User: Here is the target, 30S ribosomal protein S24e from Candidatus Pacearchaeota: MKIQKDFKNDLLGRREIEGFMEHTENPGKEGAKKAVVDFLKVDGNLVVIKRVVGNFGSNVFYVEAYVYDNEDAMKKVEPKPKEKKK

The starting binder is this 126-residue nanobody: QVQLVESGGGLVQAGDSLRLSCAASGRDFDLSNMGWFRQALGKEREFVAVITSSGRDTYYTDSVKGRFTISRDNAKNTVYLQMNSLKPEDTAVYYCARVLGITDNPAEWNSPDNYWGQGTQVTVSS

How does it sit on the target?

Model: All the structures and binding effects here are computed, not measured in a laboratory. Numbering is sequential along each chain, not by an antibody scheme.

In CDR1, D30 forms a salt bridge with target K34, L31 lies against target G44 with a hydrogen bond between their backbones, and N33 bonds to the backbone of target K41. In CDR2, T52 rests on that lysine and Y59 hydrogen-bonds to it, while target D38 takes a hydrogen bond from S54 and a salt bridge from R56.

In CDR3, R98 forms a salt bridge with target D43. L100 and I102 pair backbones with target D43 and K41 respectively and pack against them, with L100 also touching target L46. Y115 hydrogen-bonds to target E71. This design is the first incumbent, the best so far.

User: Would L31->I/S54->K/I102->N make it bind any differently?

Model: Yes, predicted binding is weaker, so the incumbent stays. The variant cannot be placed reliably, leaving the old contacts with target G44, D38 and K41 in doubt. Polar asparagine may pack less well than I102, but no single mutation can be blamed.

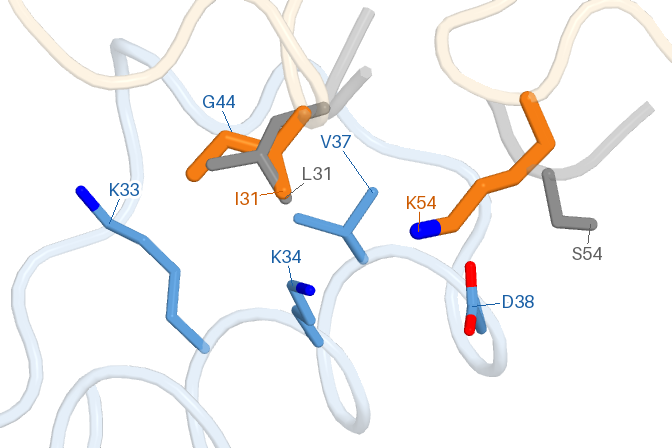
L31->I/S54->K near target K33, K34, V37, D38 and G44, with old side chains gray, new ones orange and target residues blue. These views use one predicted model apiece and draw its polar contacts as dashes; the text counts only contacts that most of the models share.

User: Does S54->L/R56->Y make the association less stable?

Model: Yes, it is predicted to be less stable, and the pair is dropped. Both original residues bond to target D38. Leucine lacks serine's hydroxyl and tyrosine lacks arginine's charge, which may explain the loss, though the new binding geometry is uncertain.

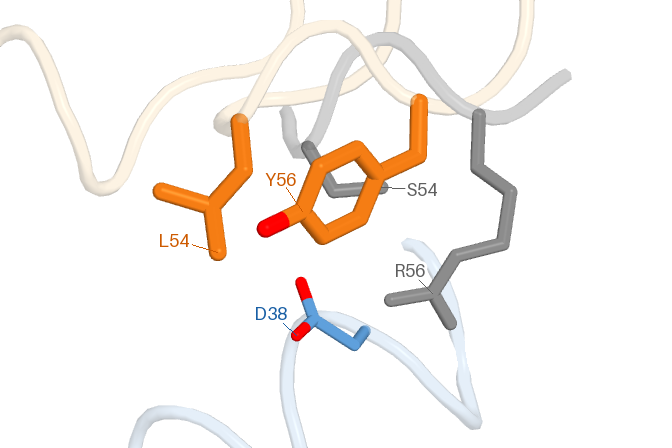
S54->L/R56->Y beside target D38.

User: Say whether L31->P/L100->I hurts or helps binding.

Model: It hurts in the prediction, so both leucines stay. They make backbone hydrogen bonds to target G44 and D43, whereas the variant has no dependable placement. Proline lacks an amide hydrogen and isoleucine branches close to the backbone, so either could disturb that pairing.

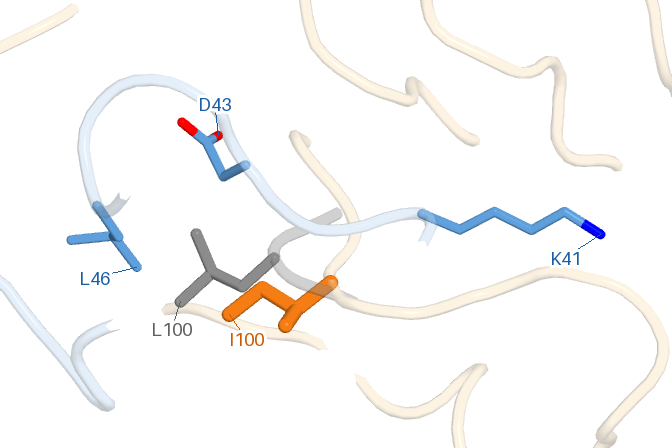
L100->I laid onto the incumbent's pose, by target K41, D43 and L46.

User: True or false: D57->E/D113->Y strengthens binding.

Model: True, predicted binding improves, and this becomes the incumbent. Binder D57 only grazes target K41, but E57 forms a salt bridge with it, plausibly because glutamate reaches one carbon farther. Position 113 has no lasting contact before or after. That points to E57, although the mutations are not tested separately.

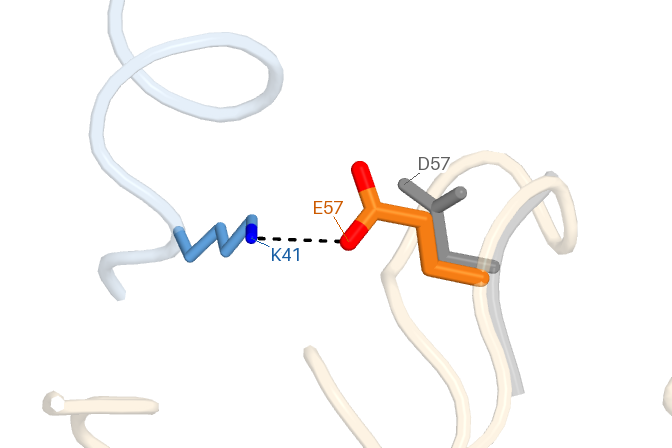
D57->E beside target K41.

User: Should S53->K be considered a downgrade from the incumbent?

Model: Yes, a large predicted downgrade, and it is discarded. Binder S53 lightly touches target V37 and D38, and with lysine no clear binding arrangement emerges. Despite the nearby negative charge, there is probably too little room against this helix for a long side chain.

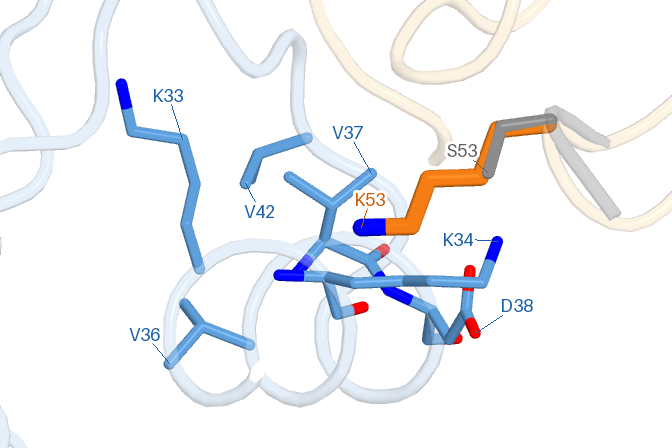
S53->K laid onto the incumbent's pose, among target K33, K34, V36, V37, D38 and V42.

User: Would L31->I/T52->Q change how well it binds?

Model: Yes, it is expected to bind far more weakly, so neither is kept. In the incumbent, L31 nestles against target K34, V37 and G44, and T52 against target K41. The variant's contacts are unresolved, but altered branching at 31 or extra length at 52 could spoil a close fit.

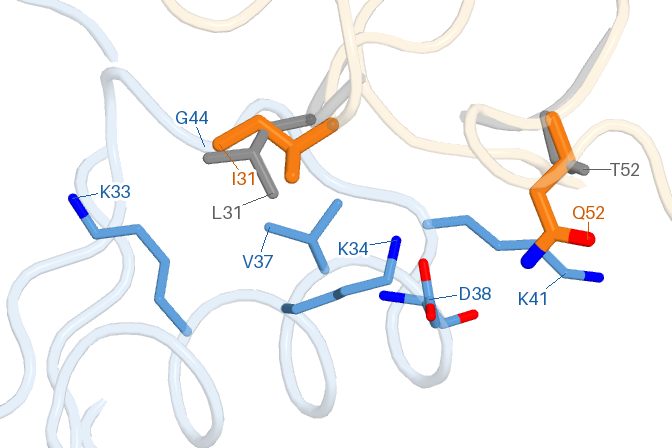
L31->I/T52->Q laid onto the incumbent's pose, with target K33, K34, V37, D38, K41 and G44.

User: Does E57->Q/I102->E destabilize the complex?

Model: Yes, computed stability falls sharply, and the incumbent stands. Both original residues hold target K41, E57 by charge and I102 by packing and backbone pairing. The variant has no trustworthy placement. Moving the negative charge to 102 apparently cannot replace that arrangement.

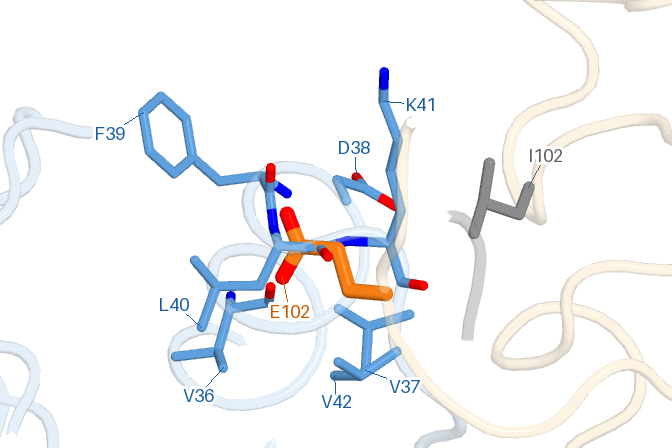
I102->E laid onto the incumbent's pose, beside target residues V36 through V42.

User: Does L31->K hurt or help?

Model: It hurts predicted binding badly and is rejected. Leucine fits against target K34, V37 and G44, while the lysine variant finds no convincing position. This single mutation shows that the side chain matters, probably because a positive charge is unwelcome on a nonpolar patch bordered by lysines.

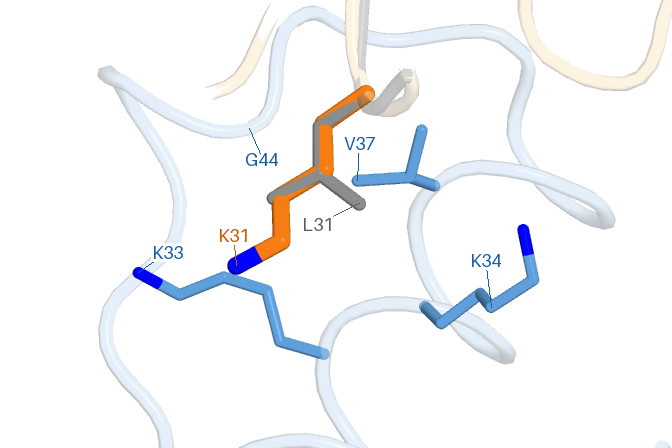
L31->K laid onto the incumbent's pose, near target K33, K34, V37 and G44.

User: True or false: G101->R makes binding stronger.

Model: True, modelled binding improves, and R101 joins the incumbent. Glycine only brushes target K41, whereas arginine lies against target V42 and hydrogen-bonds to the backbone of target D69. Its long stem and polar tip seem to gain enough to outweigh a lost hydrogen bond between binder S32 and target D43.

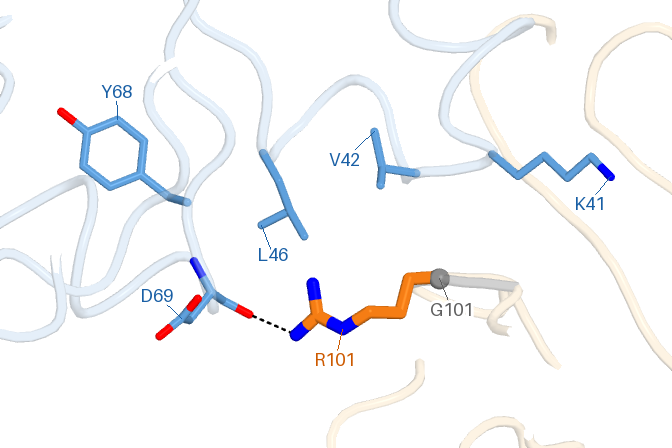
G101->R among target K41, V42, L46, Y68 and D69.

User: Is V99->P/L100->G a downgrade?

Model: Yes, a severe one by prediction, and it is set aside. Binder V99 hardly meets target D43, but L100 pairs with its backbone and packs against it and target L46. The variant's placement is unclear. Glycine removes the packing side chain, and proline may also bend the loop unfavorably.

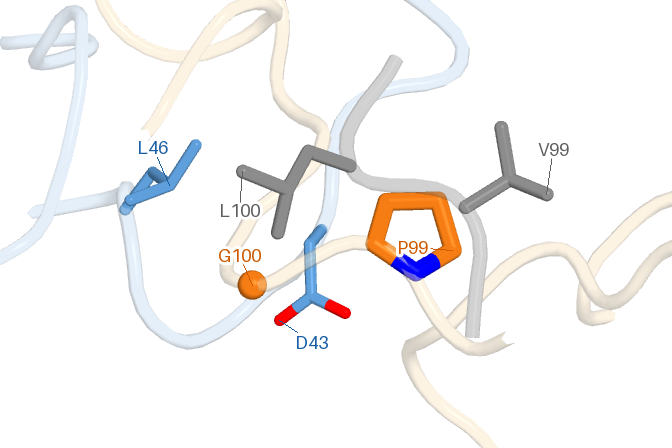
V99->P/L100->G laid onto the incumbent's pose, by target D43 and L46.

User: Would E57->P/Y115->N bind any differently from the incumbent?

Model: Yes, far more weakly in the prediction, so it is not adopted. P57 gives up the salt bridge to target K41, and N115 loses tyrosine's hydrogen bond and packing with target E71. Elsewhere, binder L31 slips off target K34 and V37, and binder S53 loses a hydrogen bond to target D38. New bonds from binder S32 to target D43 and N45 evidently do not compensate.

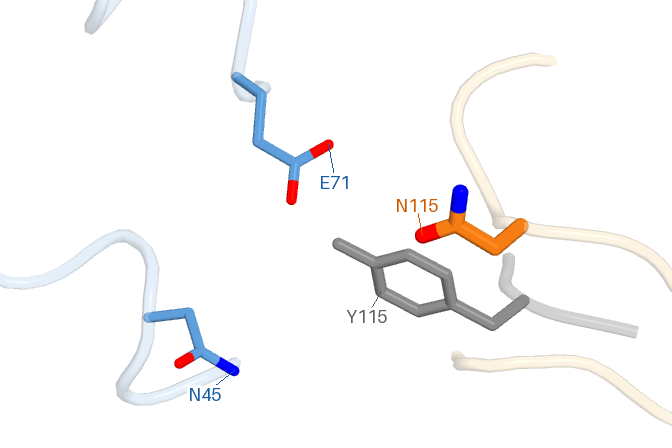
Y115->N near target N45 and E71.

User: Does S32->A/S53->A/T58->I make the association less stable?

Model: No, it is predicted to become more stable, and all three enter the incumbent. Position 32 still skims target D43, and 58 stays out of steady contact. A53 trades serine's bond to target D38 for light contact with K34, V37 and D38, while binder D30 gains a backbone hydrogen bond to target K34. Small alanines may let the loops settle, but the contacts do not clearly explain the gain.

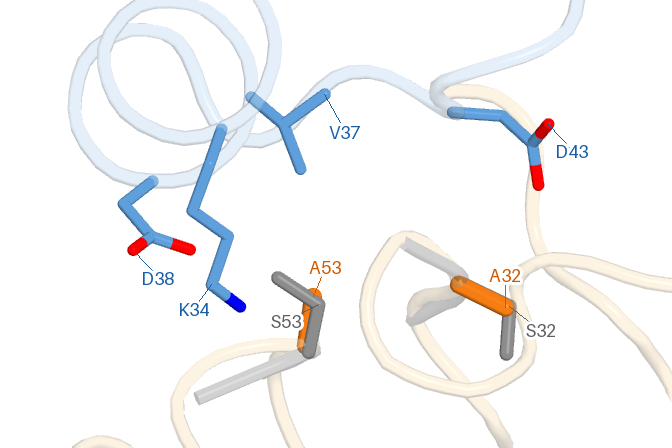
S32->A/S53->A near target K34, V37, D38 and D43.

User: Say whether R56->L hurts or helps.

Model: Neither, as predicted binding is about the same, and R56 stays. Its initial salt bridge to target D38 is already absent in the incumbent, and leucine makes no steady contact either, so there seems little to lose.

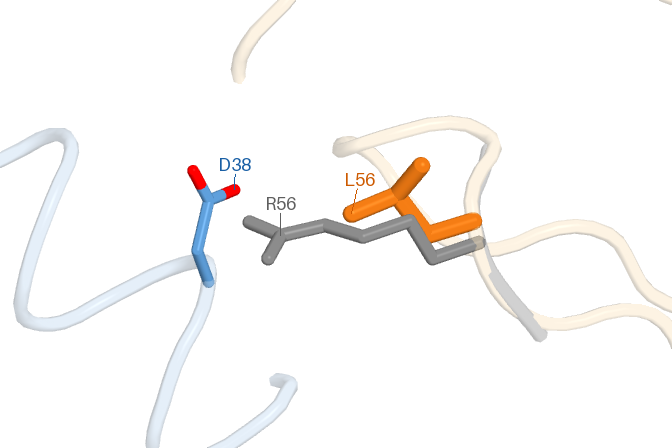
R56->L with target D38.

User: True or false: R27->K/T52->V/S54->G strengthens binding.

Model: False, computed binding is much weaker, and the incumbent holds. V52 loses threonine's packing against target K41, G54 loses faint contact with target K34 and D38, and binder D30's backbone bond to K34 disappears. Position 27 has no lasting contact either way. Removing the hydroxyls may unsettle CDR2, though the cause is not isolated.

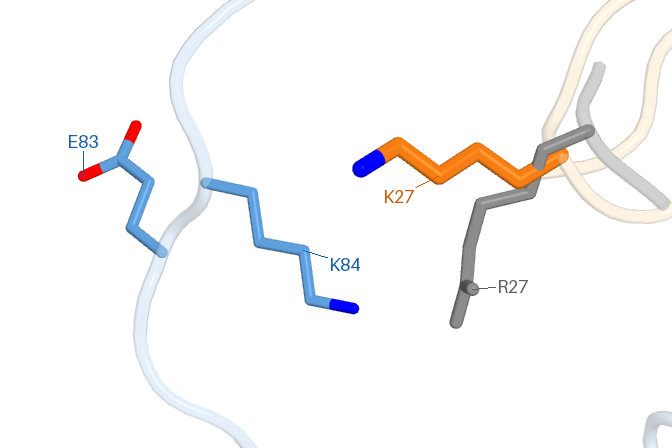
R27->K with target E83 and K84.

User: Should R101->Y/Y113->W count as a downgrade?

Model: Yes, it is a predicted downgrade and is not carried forward. The incumbent's R101 bonds to the backbones of target Y68 and D69. Tyrosine keeps only the Y68 bond while packing against target V42, L46, V67 and D69. Binder Y113 by now rests on target N70, and tryptophan adds target D72. Broader contact does not pay here, perhaps because arginine's charge and hydrogen bonding suit this acidic region better.

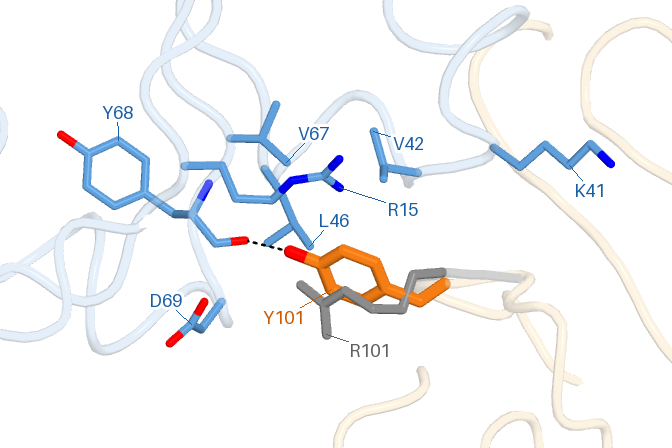
R101->Y among target R15, K41, V42, L46, V67, Y68 and D69.

User: Would V99->I leave binding any different?

Model: No, predicted binding is essentially unchanged, so V99 remains. Either residue only grazes target D43, suggesting the extra carbon has little to do. Binder L100 stops packing against D43, without evident cost.

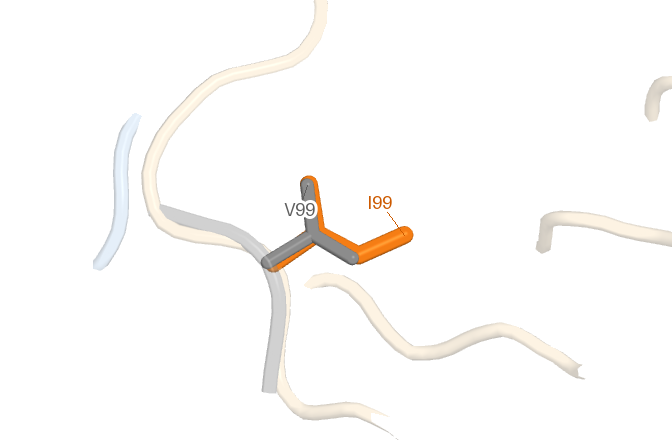
V99->I, with no target residue close enough to draw.

User: Does L31->T/R98->K/Y115->V make the complex less stable?

Model: Yes, much less stable as modelled, and it is rejected. T31 keeps the backbone bond to target G44 and contact with K34 and V37, but loses leucine's packing against K33 and G44. K98 preserves the salt bridge to target D43. V115 loses tyrosine's hydrogen bonds to target N45 and E71. Other contacts shift both ways, but the smaller residues at 31 and 115 are the likeliest causes.

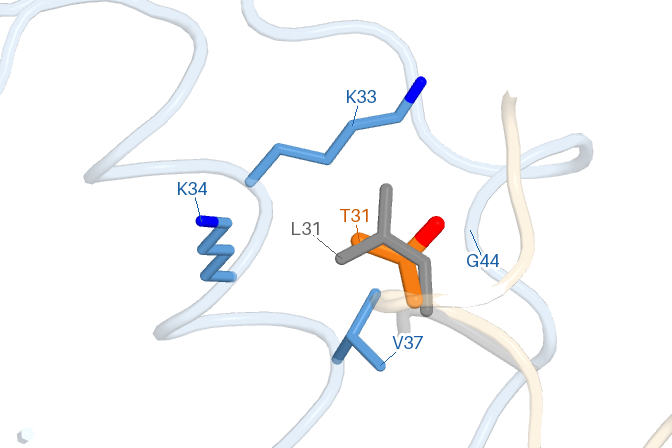
L31->T near target K33, K34, V37 and G44.

User: Does P112->G hurt or help?

Model: Neither, with expected binding about level, so P112 stays. Neither residue makes steady contact with the target, and any added loop flexibility appears to matter little.

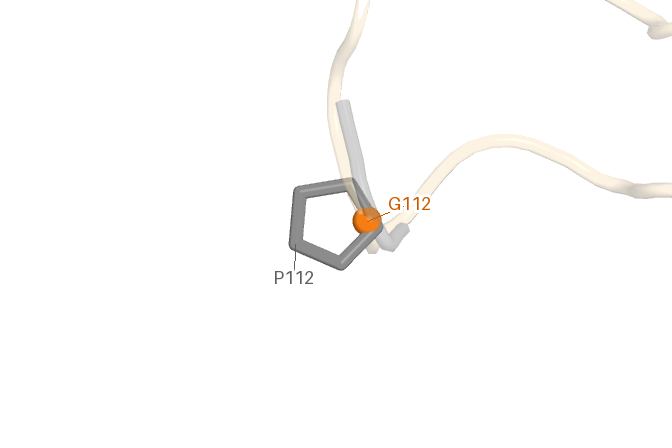
P112->G, with no target residue near enough to show.

User: Which design is best overall?

Model: The incumbent carrying S32->A/S53->A/D57->E/T58->I/G101->R/D113->Y, which has a confidently modelled interface and is predicted to bind far better than the start.

Its sequence is: QVQLVESGGGLVQAGDSLRLSCAASGRDFDLANMGWFRQALGKEREFVAVITASGREIYYTDSVKGRFTISRDNAKNTVYLQMNSLKPEDTAVYYCARVLRITDNPAEWNSPYNYWGQGTQVTVSS

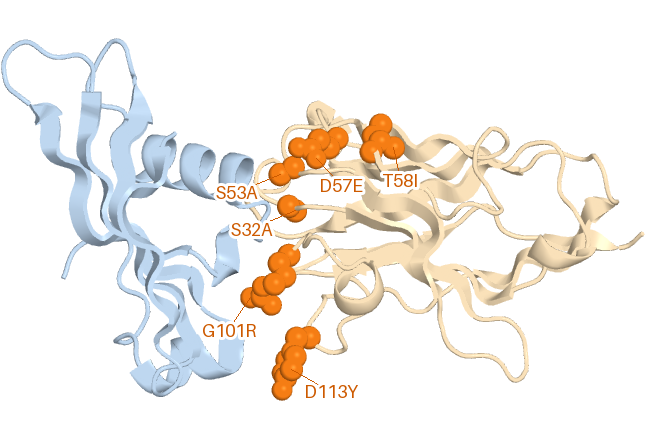
The final complex, with the target pale blue, the binder pale orange and side chains that differ from the start as orange spheres.

User: What does this target want from a binder?

Model: The predictions favor backbone pairing with target K41, D43 and G44, supplied by nonpolar binder residues I102, L100 and L31. Around these, they favor glutamate at 57 reaching target K41 alongside T52, a small residue at 53 facing the helix, arginine at 101 bonding to the backbone of target Y68 and D69, and tyrosine at 115 reaching target N45 and E71. Binder N33 and Y59 also hold target K41, and a positive charge at 98 meets target D43, though their necessity is untested.

Binder positions 56, 99 and 112 tolerate the single mutations tried, without gain. The clearest things to avoid are lysine at 31 or 53. With less certainty, since the mutations come in groups, the predictions also disfavor replacing L31, T52, S54 or L100, making 102 polar, removing the charge at 57 or 101, and shrinking Y115.